The target is a nuclear transport factor 2 family protein from Flavobacteriales, and the sequence shown may be only one domain of it. Proteins of this family share a compact fold that evolution has put to many different uses.

Target sequence: MKKYILFTIIAFVAFSCETKTVEVETGGGEIVMGQYAGEKLFFASDETVEIAKTMVNAYSNKDFDLVNQYSADTVYFKPPQGGEYIPIPIPANDFLAMLTDPYDSIVRNIRSIVPLKRKEGDNAGVYINFDETTYGKDGTVTKSNIIDRMWVRDGKVYRIEQWVAESN

The binder was a nanobody, a single antibody domain that reaches its target mainly through three loops, CDR1, CDR2 and CDR3.

Starting binder sequence: DVQLQESGGGLVQAGGSLRLSCAASGSTSGAYIMGWWRQAPGKEREFVARILYGGDTYLADSVKGRFTISIDSAENTLALQMNRLKPEDTAVYYCFAFAGRKYWGQGTQVTVSS

Residues are numbered sequentially along each chain as shown, not by an antibody scheme. Every structure and every outcome described here was computed, not measured at the bench.

The site on the target combined a greasy center with a more polar rim. Helix residues Phe95, Met98 and Leu99 lay near strand residues Phe77, Ile86, Pro87, Ile88 and Pro89. Around them were loop residues such as Pro79, Gln81, Gly82 and Glu84, and the acidic helix residues Asp94 and Asp101. In the starting model, the binder's Tyr32, Ile33, Leu52, Phe96 and Phe98 covered much of the greasy surface. Its Arg50 hydrogen-bonded to the backbone of the target's Met98, and its Lys102 formed a salt bridge with the target's Asp94.

The opening design carried two CDR3 mutations, phenylalanine 98 to tyrosine and glycine 100 to arginine. Phe98 had rested against the target's Ile88, Pro89 and Phe95, while Gly100 had only grazed Ile86, Pro87 and Pro89. The pair was disfavored by the calculation, and the parent sequence stayed as it was. The new complex could not be placed with confidence, so its contacts cannot be read. A likely factor is that both mutations brought polarity to a nonpolar patch, but the two effects were not separated.

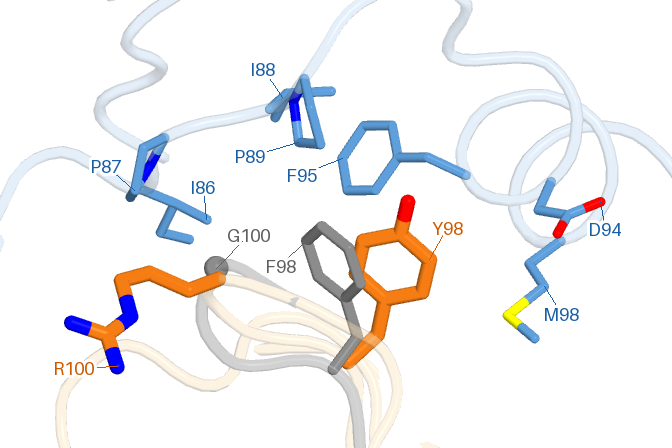
Phenylalanine 98 to tyrosine and glycine 100 to arginine, in orange over the old gray side chains, with target residues Ile86, Pro87, Ile88, Pro89, Asp94, Phe95 and Met98 in blue. Only one of the repeated predictions is pictured each time, with dashes for its possible hydrogen bonds; some don't hold up in repeat predictions, and the text doesn't count them.

Next came glycine 30 to aspartate in CDR1 together with arginine 50 to glycine in CDR2. Gly30 had lightly touched the target's Ile86, and Arg50 had supplied the hydrogen bond to the backbone of Met98. The calculation disfavored this design, so neither mutation was kept. The placement was again uncertain. Glycine has no side chain with which to replace arginine's hydrogen bond, which probably hurt, though the aspartate may have contributed too.

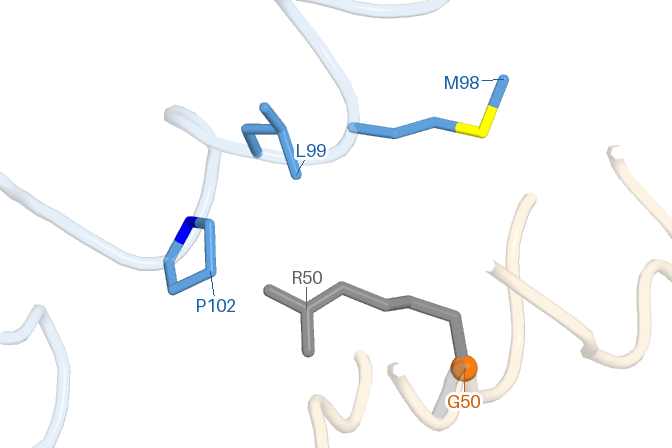
Arginine 50 to glycine, laid onto the earlier design's pose, with target residues Met98, Leu99 and Pro102.

A design with arginine 50 to lysine asked a narrower question: could another positive side chain do the work of Arg50 at the target's Met98? By the calculation, the mutation was disfavored, and arginine remained in the parent sequence. No trustworthy pose came with it. Since charge was conserved, charge alone was apparently not enough; arginine's larger, differently shaped polar group may matter here.

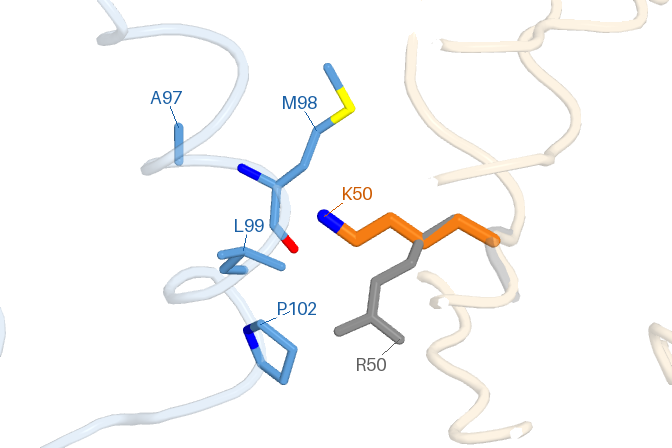
Arginine 50 to lysine, laid onto the earlier design's pose, with target residues Ala97, Met98, Leu99 and Pro102.

In CDR1, tyrosine 32 to histidine altered a residue that had touched five target residues: Phe77, Pro79, Ile86, Phe95 and Leu99. This too was disfavored, and Tyr32 stayed. The model gave no reliable view of the histidine's contacts. Histidine is smaller and more polar than tyrosine, so it probably covers this largely greasy surface less well.

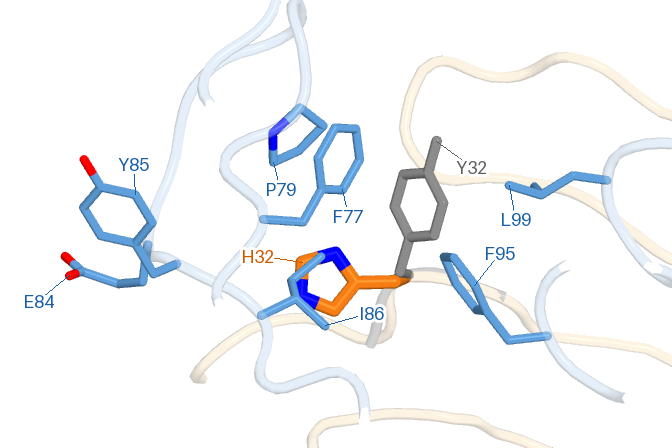
Tyrosine 32 to histidine, laid onto the earlier design's pose, with target residues Phe77, Pro79, Glu84, Tyr85, Ile86, Phe95 and Leu99.

The following design changed tyrosine 53 to glutamine in CDR2. Tyr53 had lain against the target's Gln81 in a loop at the rim. The calculation favored the mutation, and glutamine 53 entered the parent sequence. Its contacts were light, spread over the target's Pro79, Gln81 and Gly82, and do not by themselves explain the gain.

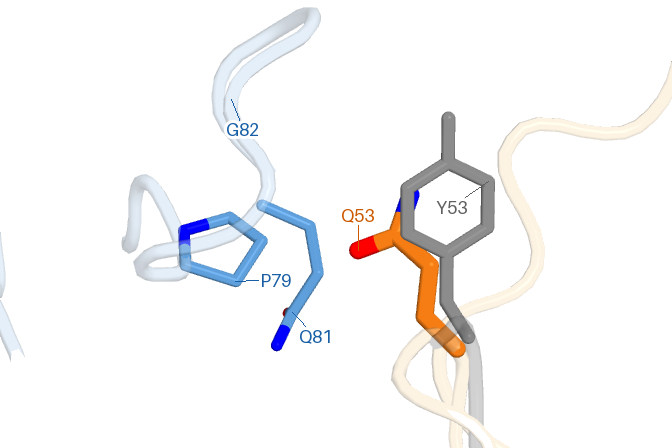
Tyrosine 53 to glutamine, with target residues Pro79, Gln81 and Gly82.

Two mutations then came together: glycine 30 to leucine and glutamine 53 to arginine. In the parent sequence, both residues touched the target only lightly, Gly30 at Ile86 and Gln53 at Pro79, Gln81 and Gly82. The calculation strongly favored this design, and both mutations were carried forward. Leu30 now rested against the target's Glu84. Arg53 covered Pro79 and Gln81 and hydrogen-bonded to the backbone of Gly82. The longer side chains plausibly gave the binder more hold on these loops, but the shares of the two could not yet be told apart.

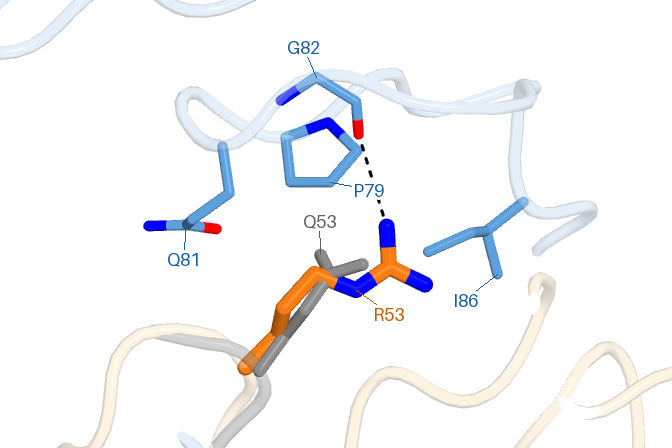
Glutamine 53 to arginine, with target residues Pro79, Gln81, Gly82 and Ile86.

Leucine 30 to glycine reversed half of that change while keeping Arg53, removing the side chain that lay against the target's Glu84. The reversal was disfavored, and Leu30 stayed. Glycine 30 made no lasting contact with the target. Because this was the only mutation, it isolates a predicted benefit of leucine at this position, probably from the surface its side chain covers.

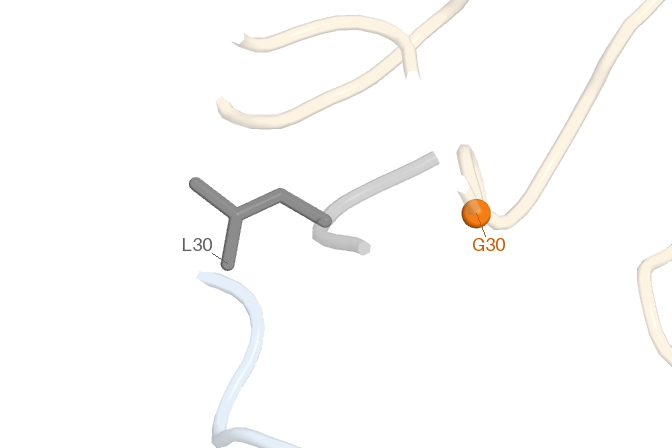
Leucine 30 to glycine, with the old binder laid onto the new pose and no target residue close enough to be drawn.

Another design combined leucine 30 to proline with arginine 53 to glycine. At stake were Leu30's contact with the target's Glu84 and Arg53's contacts with Pro79, Gln81 and Gly82. The calculation strongly disfavored the pair, and the parent sequence was unchanged. Its pose was uncertain. Glycine cannot supply arginine's side-chain hydrogen bond, a likely part of the loss, but proline's share remains unknown.

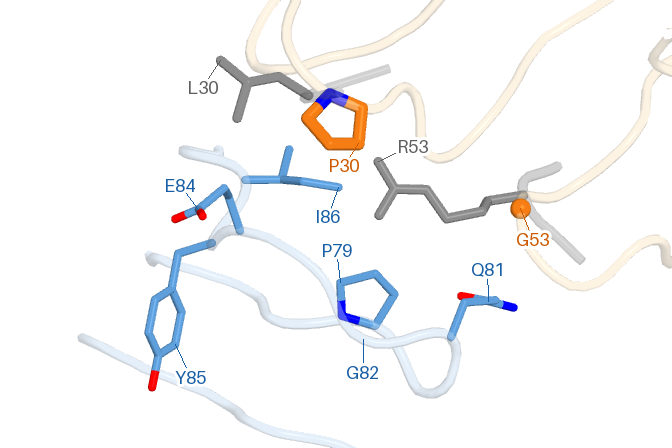
Leucine 30 to proline and arginine 53 to glycine, with target residues Pro79, Gln81, Gly82, Glu84, Tyr85 and Ile86.

Back in CDR3, glycine 100 to lysine was made alone. Gly100 still only brushed the target's Ile86, Pro87 and Pro89. The mutation was strongly disfavored by the calculation, and glycine was retained. The pose was too uncertain to reveal new contacts; a long, charged side chain probably suits this nonpolar patch poorly.

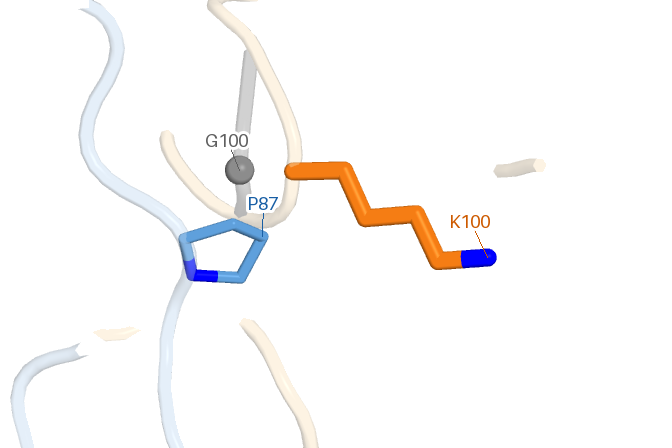
Glycine 100 to lysine, with target residue Pro87.

Glycine 54 to glutamine placed a larger side chain beside Arg53 in CDR2. Gly54 had made only slight contact with the target's Gln81. Strongly disfavored, the mutation was dropped. Gln54 did gain fuller contact with Gln81, but the binder's Arg53 lost its contact with the target's Pro79. The added bulk may have disturbed its neighbor.

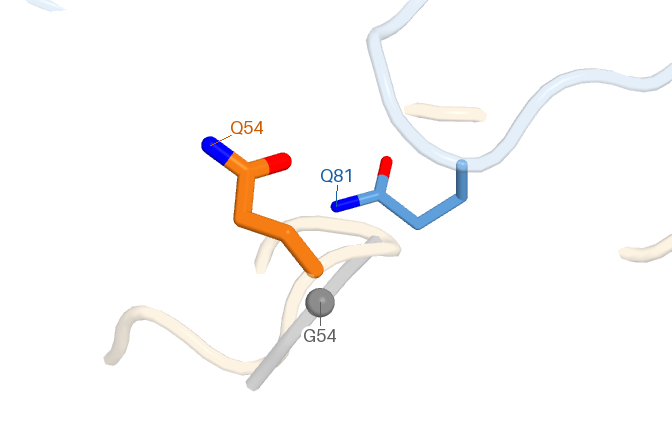
Glycine 54 to glutamine, with target residue Gln81.

At the other side of CDR2, tyrosine 58 to methionine replaced an aromatic residue resting against the target's Asp101 and Pro102. The calculation strongly disfavored it, leaving Tyr58 in place. Yet Met58 touched the same two target residues, so the contact list does not explain the loss. Methionine lacks tyrosine's aromatic ring and hydroxyl, and either could matter.

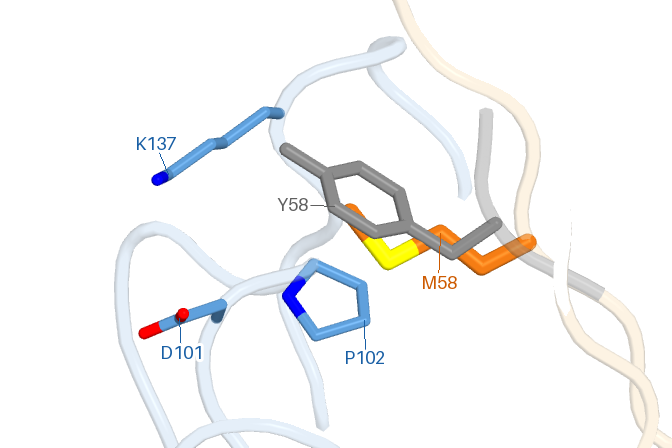
Tyrosine 58 to methionine, with target residues Asp101, Pro102 and Lys137.

Alanine 31 to isoleucine changed a CDR1 residue that had no lasting contact with the target. This design was favored, and isoleucine 31 joined the parent sequence. The new side chain made no lasting contact either, so the interface offers no explanation for the gain.

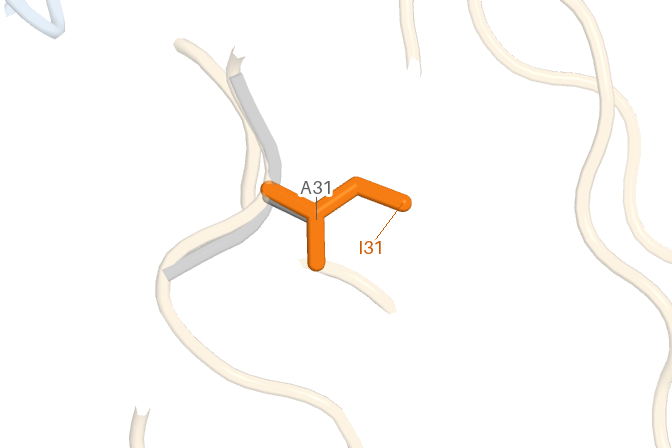
Alanine 31 to isoleucine, with no target residue close enough to be drawn.

With Ile31 present, glycine 100 to lysine was examined again, at the same lightly touched patch of the target's Ile86, Pro87 and Pro89. Once more the calculation strongly disfavored it, and Gly100 stayed. This time Lys100 could be seen resting on Pro87. Meanwhile, the binder's Phe98 lost contact with the target's Ile88, and its Lys102 lost packing contact with Asp94. One new contact probably did not repay the disturbance to its neighbors.

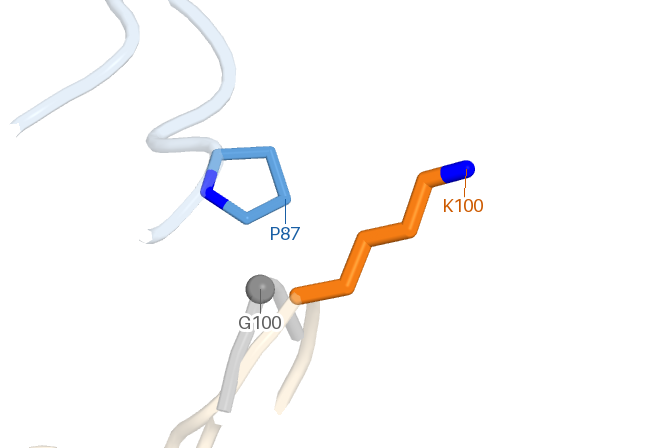
Glycine 100 to lysine in the later parent sequence, with target residue Pro87.

Leucine 30 to serine and arginine 53 to tyrosine were then tried together, replacing the side chains at the target's Glu84 and at Pro79, Gln81 and Gly82. The calculation strongly disfavored the design, and neither mutation was kept. Ser30 only grazed Ile86, while Tyr53 touched Gln81 alone. Lys102 also lost packing contact with Asp94. The smaller serine and the loss of arginine's hydrogen bond are both plausible causes, but they were not separated.

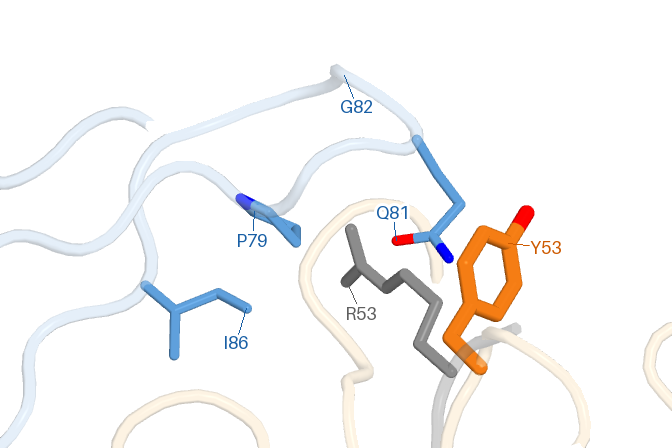
Arginine 53 to tyrosine, with target residues Pro79, Gln81, Gly82 and Ile86.

Finally, tyrosine 58 to leucine tested another nonaromatic side chain against the target's Asp101 and Pro102. It was strongly disfavored, and Tyr58 remained. As with methionine, both target contacts persisted, so the loss must lie in something the contacts do not show, perhaps the missing ring or hydroxyl.

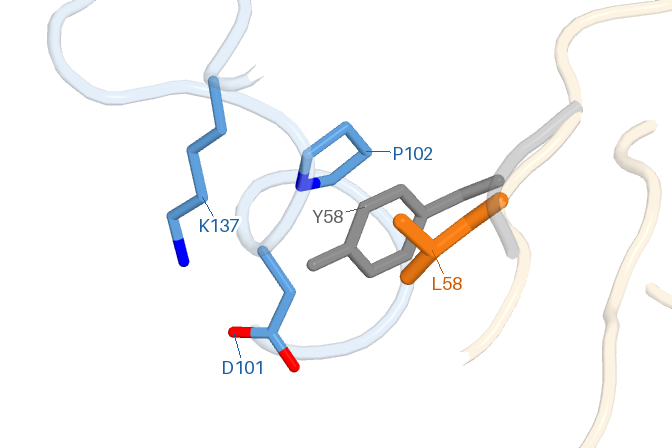
Tyrosine 58 to leucine, with target residues Asp101, Pro102 and Lys137.

The overall best was therefore the parent sequence carrying leucine 30, isoleucine 31 and arginine 53, which the calculation strongly favored over the starting binder.

Final binder sequence: DVQLQESGGGLVQAGGSLRLSCAASGSTSLIYIMGWWRQAPGKEREFVARILRGGDTYLADSVKGRFTISIDSAENTLALQMNRLKPEDTAVYYCFAFAGRKYWGQGTQVTVSS

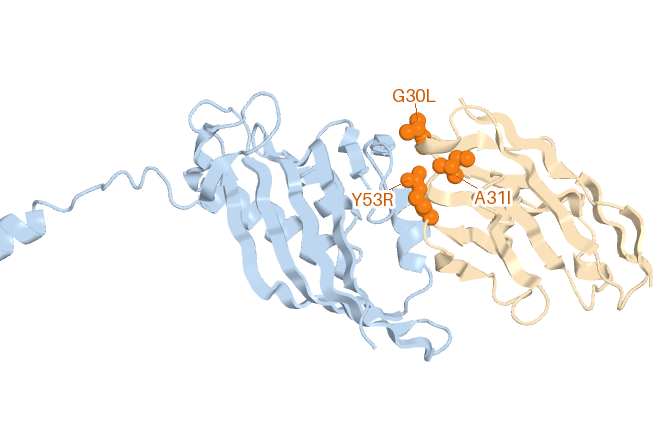
The whole final complex, with the target in pale blue, the binder in pale orange, and the side chains that differ from the start as orange spheres.

What did this target want from a binder? The predictions favor a broad aromatic residue at position 32, over the target's Phe77, Pro79, Ile86, Phe95 and Leu99. They favor arginine at position 50, where lysine alone was not an adequate substitute. Tyrosine suits position 58 better than methionine or leucine, even though all three reach Asp101 and Pro102.

At the rim, leucine at position 30 has support from a single-mutation comparison with glycine. Arginine at position 53 looks well suited to the loop around Gln81 and Gly82, but every comparison involving it also changed position 30, so its own share is unsettled. Isoleucine 31 is favored for reasons the contacts do not reveal.

Glycine is preferred at positions 54 and 100. Glutamine at 54 and lysine at 100 were each disfavored alone, and arginine at 100 fared no better in company with another mutation. Near the target's Ile86, Pro87 and Pro89, a long charged side chain is best avoided. Phe98 and Lys102 also appear in the final modelled interface, against Ile88 and Phe95 and against Asp94 respectively. Keeping them is sensible, though Phe98 was changed only in a pair and Lys102 was never changed. The broader lesson is that a new contact helps little, by these predictions, if it disturbs good ones nearby.